Reshaping a nanobody interface on an antibiotic biosynthesis monooxygenase

The target was an antibiotic biosynthesis monooxygenase from the Bacteroidota/Chlorobiota group, possibly a single domain of it: MGSPLVRIVRLTLRPDAVDAFREIFEKAAPVIRSSPGCISLELWADARFPNIVTTHSRWENAEALEHYRSSPFFRQTWARTKTLFAAPPFAASHVVAG

The starting binder was a nanobody of 126 residues: QVQLQESGGGLVQAGGSLRLSCAASGNTSNIFTMGWYRQAPGKERELVASIFSAGLPDYADSVKGRFTISRDNAKNTVYLQMNSLKPEDTAVYYCAALVLYTGDSSGRGAGYTEYWGQGTQVTVSS

In silico complex, binder last:
């Protein structure tokens, strides 16, 4: 309905790339949070494996997320982040069901 | 404000090399990425290579292994070393910088701005 869209992105980084990812996220996060329709953004680190990270973000609707994802900022940020992967990323959008 | 000045373009035979430079001036402290795009006649502008802060280069598939991007932070300059050039690399090459702002002290939102150079012609003859 009018429920927020929840975007989950889980990344498996090369172990030597964790600090580089943290630097990217630290610089990018304020810009992402200020994107039209972004409600919240968090970075989660796996409790056992620090090279496995998840971004959890909430968006007013799918159009807001797509507007962000089609921006030059997203393209540059994602292009850099992809160089840090050890495995293919998982990304999915959700609605709150309960 | 950021100004970008490209140099190093020209005419070269296939198989040859060129090195492009892009010097950034002005308020350069918040440059997030710098990079090179190119546009051939009748085609859309495409990313060639970009580099974050002091590392983490990214390349278009068509130039991987032949082109190398690097950055000299002391000079606020990025370089594109183009080796094994092909006629298909013929294009106007544009330097670009993506500059972040983190908002003001009142908590106003962050954002970004893109800056572009004037372009430099690279022509690769067979």
């Amino acid at each position: 309905m009018g429920s927020p869209l929840v975007r989950i992105v889980r990344l498996t980084l090369r172990p030597d790339a964790v600090d580089a990812f943290r630097e990217i996220f630290e610089k990018a996060a304020p810009v992402i949070r200020s994107s039209p329709g972004c409600i919240s953004l968090e970075l989660w680190a796996d409790a056992r494996f620090p090279n496995i990270v998840t971004t959890h973000s909430r968006w007013e609707n799918a159009e807001a997320l797509e507007h962000y994802r089609s921006s030059p900022f997203f393209r540059q940020t994602w292009a850099r982040t992809k160089t840090l992967f050890a495995a293919p990323p998982f990304a999915a959008s959700h609605v709150v069901a309960g | 404000q950021v100004q970008l000045q490209e140099s190093g373009g020209g005419l070269v035979q296939a198989g040859g090399s060129l090195r492009l430079s892009c010097a950034a001036s002005g308020n350069t402290s918040n440059i997030f990425t710098m990079g090179w795009y190119r546009q051939a006649p009748g085609k859309e502008r495409e990313l060639v290579a970009s580099i974050f802060s002091a590392g983490l280069p990214d390349y278009a598939d068509s130039v991987k292994g032949r082109f190398t991007i690097s950055r000299d932070n002391a000079k606020n300059t990025v370089y594109l070393q183009m080796n094994s050039l092909k006629p298909e690399d013929t294009a106007v090459y544009y330097c670009a910088a993506l500059v972040l702002y983190t908002g003001d002290s009142s908590g106003r939102g962050a954002g970004y701005t893109e800056y572009w150079g004037q372009g430099t012609q690279v022509t690769v003859s067979s």

The site lay mainly on two helical stretches of the target, one carrying Lys27, Pro30, Val31 and Ser34, the other Pro72, Phe73, Gln76, Thr77, Ala79 and Arg80. The nanobody met it with all three CDR loops and a little framework. Numbering is sequential along each chain, not by an antibody scheme. All structures here were modeled, so every effect on binding should be read as a prediction rather than a measurement. Each variant was built on, and compared with, the best design so far, called the template.

1. Gly109Asn, in CDR3, left the ranking essentially unchanged. The glycine had only grazed the target's Ser34, whereas the asparagine hydrogen-bonded to it through the backbone. An added hydrogen bond need not bring a net gain, since it often just replaces one made with water. The starting design remained the template.

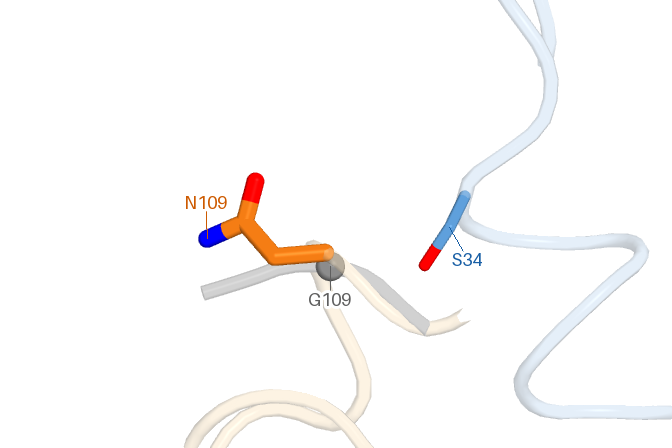
Gly109Asn beside the target's Ser34, with the old side chain in gray, the new one in orange and target residues in blue. Each close-up shows one of several predicted models, with close polar atoms joined by dashes; the text follows the consensus of the predictions, so the two can differ.

2. Ala110Leu, next door in CDR3, was strongly disfavored by the calculation. The alanine had rested against the target's Pro30 and Val31 while its backbone hydrogen-bonded to Ser34. With leucine, the complex could not be modeled reliably, so there were no new contacts to read. Probably the loop lay too close to the helix to accommodate a branched side chain, and the substitution was dropped.

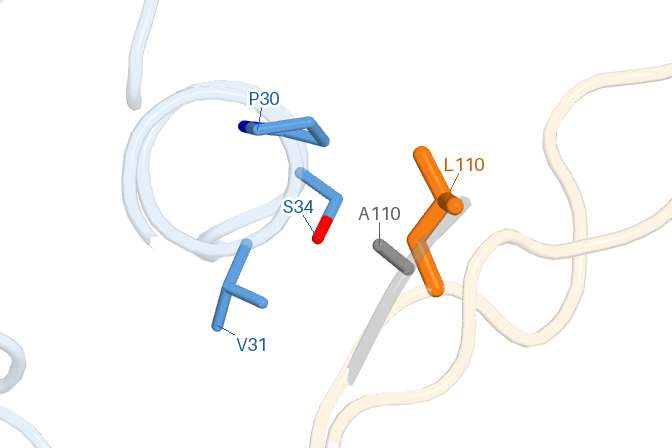
Ala110Leu with the target's Pro30, Val31 and Ser34.

3. Phe32Tyr in CDR1, combined with Gly109Asn, ranked better. The phenylalanine had lain against the target's Lys27, Phe73 and Thr77. Tyrosine kept the ring contact with Phe73 and hydrogen-bonded to Thr77, a natural partner for its hydroxyl. Asn109 again bonded to the target's Ser34, while the binder's Phe52 lost touch with Glu23 and Lys27. Because Gly109Asn alone had been neutral, the tyrosine was the likelier source of the gain. Both substitutions entered the template.

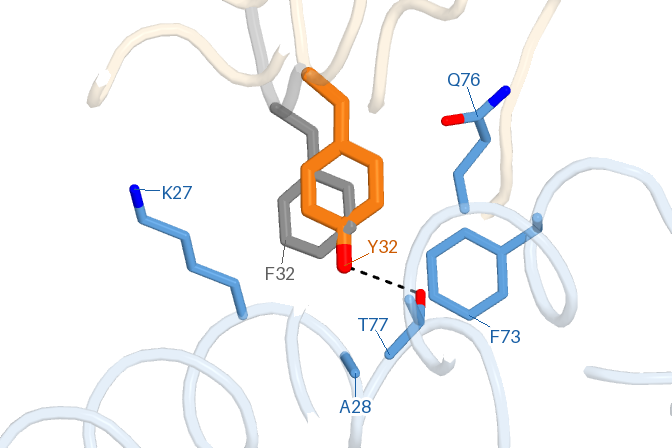
Phe32Tyr among the target's Lys27, Ala28, Phe73, Gln76 and Thr77.

4. Leu56Phe, in CDR2, was computed to be favorable. Leucine had leaned on the target's Arg80, and phenylalanine kept that contact while also reaching Thr83. A flat ring suits arginine, whose long chain and planar charged head can both lie along it, and the broader coverage plausibly explained the gain. Elsewhere, the binder's Tyr32 came into contact with the target's Lys27. Phe56 was carried forward.

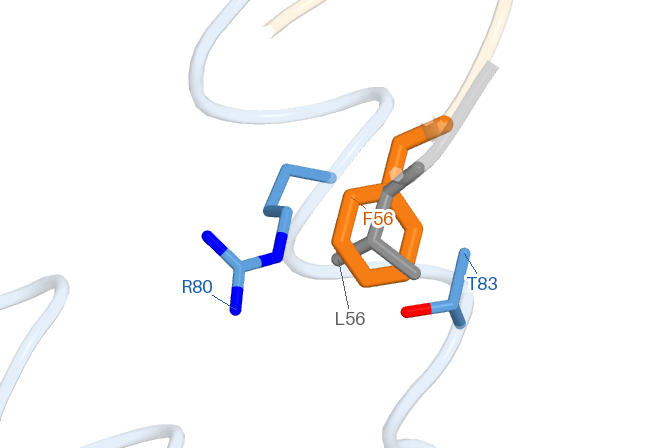
Leu56Phe with the target's Arg80 and Thr83.

5. Phe52Tyr, also in CDR2, ranked worse. Phenylalanine had touched both Gln76 and Arg80 of the target, but tyrosine kept only Arg80, and the binder's Tyr32 and Leu100 both slipped away from the target's Lys27. This was the same chemical change as at position 32, except that here the hydroxyl gained no hydrogen bond to the target and may simply have been in the way. Phe52 stayed.

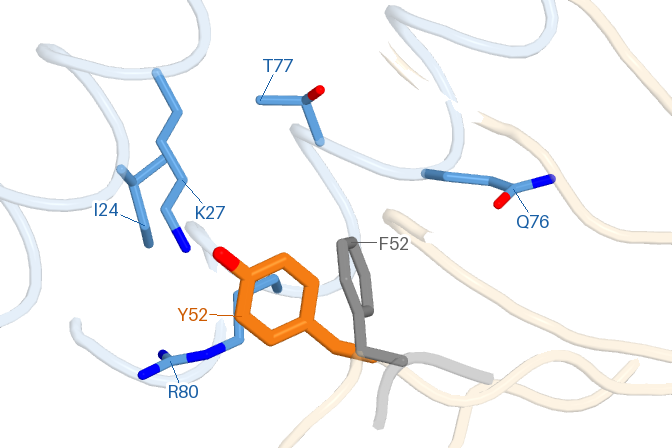
Phe52Tyr among the target's Ile24, Lys27, Gln76, Thr77 and Arg80.

6. Tyr112Met, in CDR3, was computed to be highly unfavorable. The tyrosine had covered the target's Pro72 and Phe73. Methionine held on to Phe73 but traded Pro72 for Val31, which the binder's Leu100 now touched as well. Meanwhile Tyr32 and Leu100 lost the target's Lys27, and Asn109 lost its bond to Ser34. A rigid aromatic face fits well against proline and phenylalanine rings, and a flexible chain apparently could not stand in for it. The template kept Tyr112.

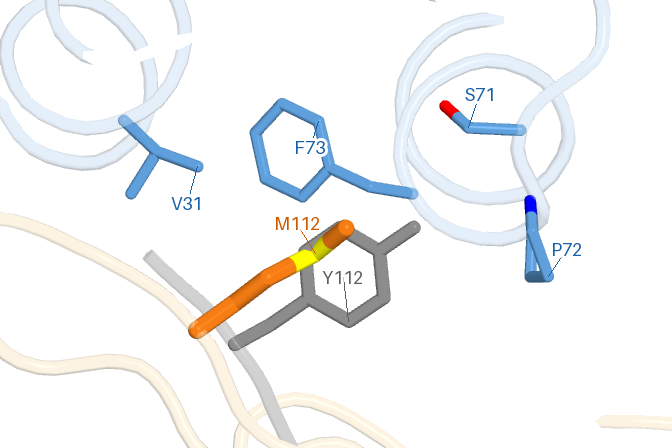
Tyr112Met with the target's Val31, Ser71, Pro72 and Phe73.

7. Phe52Trp was disfavored by the calculation. Like tyrosine before it, tryptophan retained the target's Arg80 but gave up Gln76. The binder's Ser50 gained a hydrogen bond to Gln76 as Thr33 lost one, and Tyr32 and Leu100 again parted from the target's Lys27. Two larger rings had now fared similarly, suggesting that phenylalanine already filled the available space. It was retained.

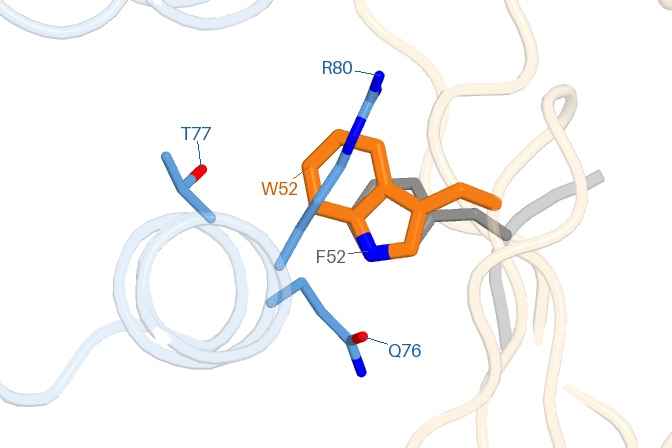
Phe52Trp with the target's Gln76, Thr77 and Arg80.

8. Tyr59Gly, at the end of CDR2, ranked much worse. The tyrosine had only brushed the target's Arg75, and glycine made no lasting contact. The hydrogen bond to the target's Gln76 again passed from Thr33 to Ser50, and Tyr32 and Leu100 lost Lys27. So faint a direct contact hardly explained the size of the penalty. More likely, tyrosine supported the nanobody's own structure, and glycine loosened the strand presenting CDR2. Tyr59 was kept.

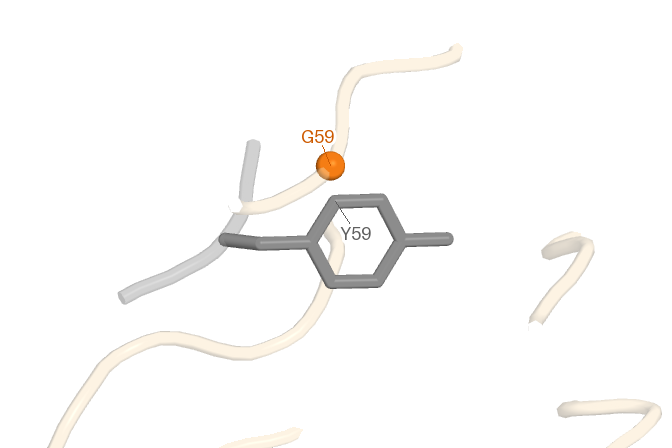
Tyr59Gly, with no target residue near enough to be drawn.

9. Leu100Val and Gly107Arg, made together in CDR3, were computed to be about neutral. Leucine had spanned the target's Lys27 and Phe73, while the shorter valine reached only Phe73. Gly107 had skimmed the target's Pro30 and Ser34, and arginine found no stable partner. The binder's Tyr112 picked up a contact with the target's Ser71. Either both substitutions were tolerated or their effects canceled, and neither was adopted.

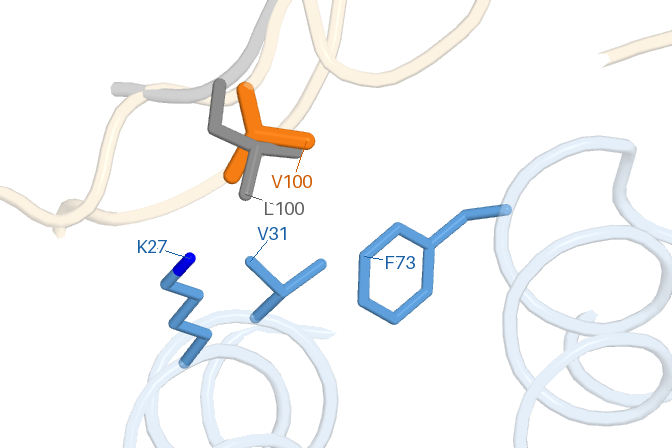
Leu100Val with the target's Lys27, Val31 and Phe73.

10. Leu100Trp with Gly111Tyr, both in CDR3, was heavily disfavored by the calculation. In the template, Leu100 lay against the target's Lys27 and Phe73, and Gly111 just reached Val31. With two large rings in their place, no trustworthy binding arrangement emerged. Crowding against the helix was a reasonable guess, as was the loss of a backbone shape that needed glycine, but the blame could not be divided between the substitutions. The template was unchanged.

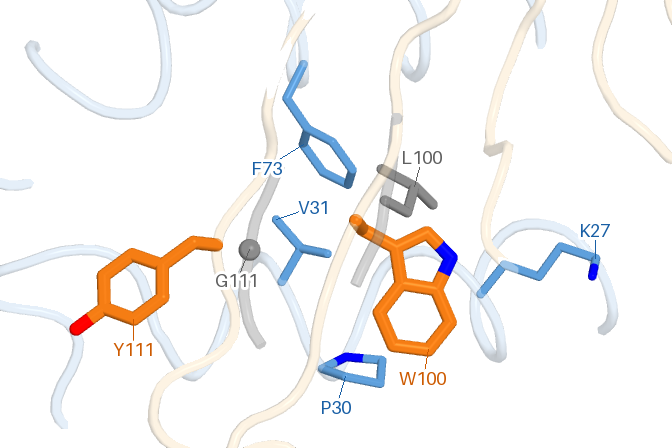
Leu100Trp and Gly111Tyr with the target's Lys27, Pro30, Val31 and Phe73.

11. Asp58Tyr, in CDR2, ranked far worse. Aspartate had formed a salt bridge with the target's Arg75 and also touched Ala79. Tyrosine preserved only the Ala79 contact. Elsewhere, Ser50 replaced Thr33 as the hydrogen-bond partner of the target's Gln76, and Leu100 gained a contact with Val31. Losing the charge pair was the most evident cost, though the ring's bulk may have contributed. Asp58 remained.

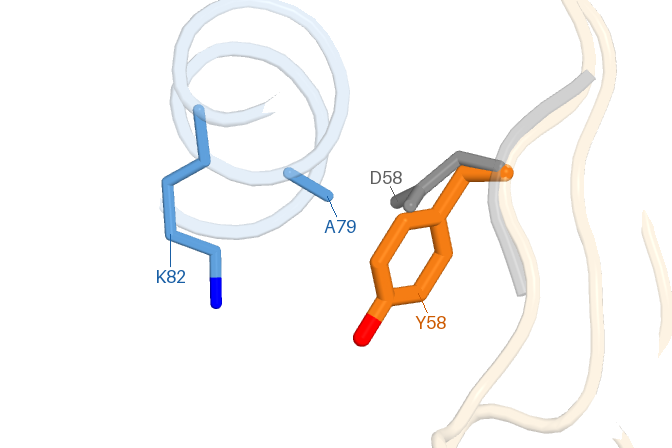
Asp58Tyr with the target's Ala79 and Lys82, the old binder being superimposed on the new pose.

12. Asp58Glu was computed to be unfavorable, though less so than tyrosine. Glutamate kept both the salt bridge to the target's Arg75 and the contact with Ala79, so the contacts alone did not explain the loss. Its extra methylene may have made the pairing more strained or more costly to hold still. The two variants suggested that charge and length both mattered, and aspartate stayed.

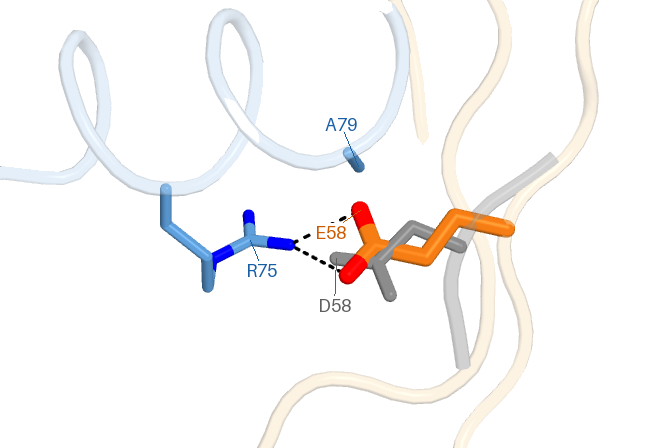
Asp58Glu with the target's Arg75 and Ala79.

13. Glu114Met, near the end of CDR3, was favored by the calculation. Glutamate had pressed against the target's Pro72, whereas methionine scarcely reached it, and the binder's Ala110 lost its contact with the target's Val31. The contacts therefore offered no reason for the improvement. One possibility was relief from holding an unpaired charge beside a nonpolar proline. Met114 joined the template.

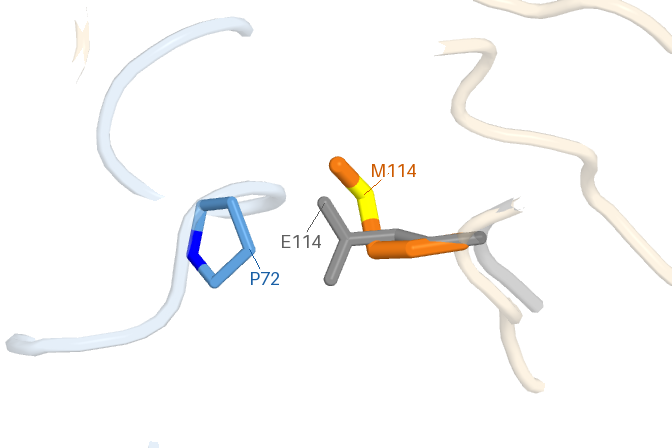
Glu114Met beside the target's Pro72.

14. Tyr32Asn, in CDR1, ranked worse. Tyrosine had lain against the target's Lys27 and Phe73 and hydrogen-bonded to Thr77. Asparagine did none of this and only grazed Gln76, a residue with which the binder's Leu98 gained contact and Ser50 lost it. Polarity alone was evidently not enough, since the ring seemed to supply both a nonpolar surface and the reach needed for the hydrogen bond. Tyr32 was retained.

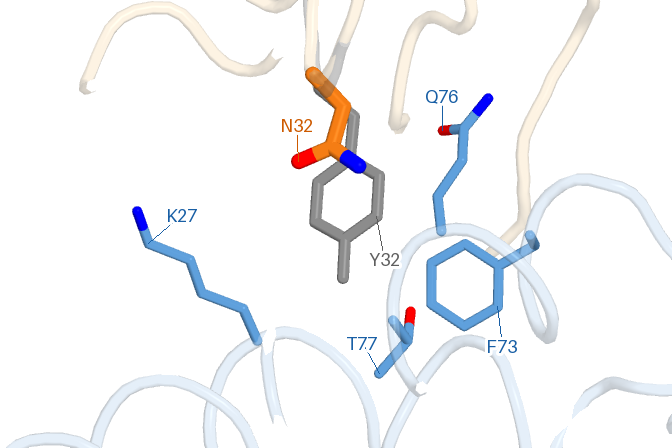
Tyr32Asn with the target's Lys27, Phe73, Gln76 and Thr77.

15. Phe52Gln together with Phe56Gln, in CDR2, was computed to be very unfavorable. Both rings had flanked the target's Arg80, with Phe52 also touching Gln76 and Phe56 touching Thr83. Gln52 kept only Arg80, and Gln56 only Thr83. The binder's Ser50 also lost the target's Gln76, and Tyr59 lost a backbone hydrogen bond to Arg75. This polar-looking patch seemed to prefer flat, nonpolar partners, although the paired change could not show which ring mattered more. Both were kept.

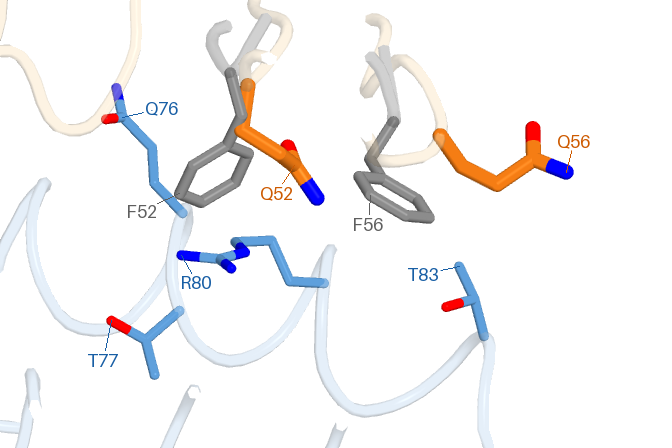
Phe52Gln and Phe56Gln with the target's Gln76, Thr77, Arg80 and Thr83.

16. Ala110Leu, now made on the current template, ranked worse, though less severely than before. Alanine had touched the target's Pro30 and bonded to Ser34 through its backbone. Leucine preserved the bond but moved from Pro30 to Pro36, while the binder's Tyr32 and Leu100 lost the target's Lys27. The larger side chain appeared to shift the loop, consistent with the crowding suspected earlier. Ala110 stayed.

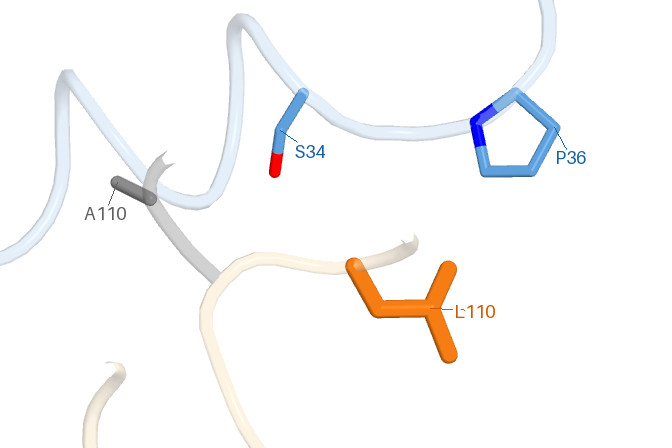
Ala110Leu with the target's Ser34 and Pro36, the old binder being superimposed on the new pose.

The best design overall was variant 13, carrying Phe32Tyr, Leu56Phe, Gly109Asn and Glu114Met. It ranked far better than the starting nanobody, and its interface was predicted with confidence.

Its sequence was: QVQLQESGGGLVQAGGSLRLSCAASGNTSNIYTMGWYRQAPGKERELVASIFSAGFPDYADSVKGRFTISRDNAKNTVYLQMNSLKPEDTAVYYCAALVLYTGDSSGRNAGYTMYWGQGTQVTVSS

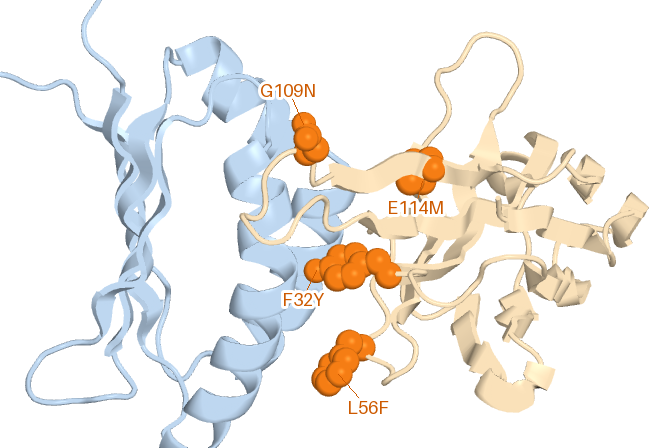
The whole final complex, with the target in pale blue, the binder in pale orange and the side chains that differ from the start as orange spheres.

What, then, did this target want from a binder? Around the target's Phe73, the predictions favored nonpolar cover from Tyr32, Leu98, Leu100 and Tyr112, with Tyr32 also hydrogen-bonding to Thr77 and Tyr112 extending over Pro72. Around the target's Arg80, they favored plain phenylalanine rings at binder positions 52 and 56. The target's Arg75 was best served by a short acid, Asp58, supported by Leu47 and the backbone of Tyr59, while Gln76 was held by Thr33, Ser50 and Phe52. Near the target's Pro30 and Ser34, the preference was for a small Ala110 and backbone hydrogen bonds, and beside Pro72 it was for methionine over glutamate at position 114.

The calculations argued against enlarging binder positions 52, 58 or 110, against adding bulky rings at 100 and 111 together, and against giving up the rings at 32, 59 or 112, or the pair at 52 and 56. Overall, they favored aromatic surfaces sized to their space, with polar groups placed where the target offered a partner.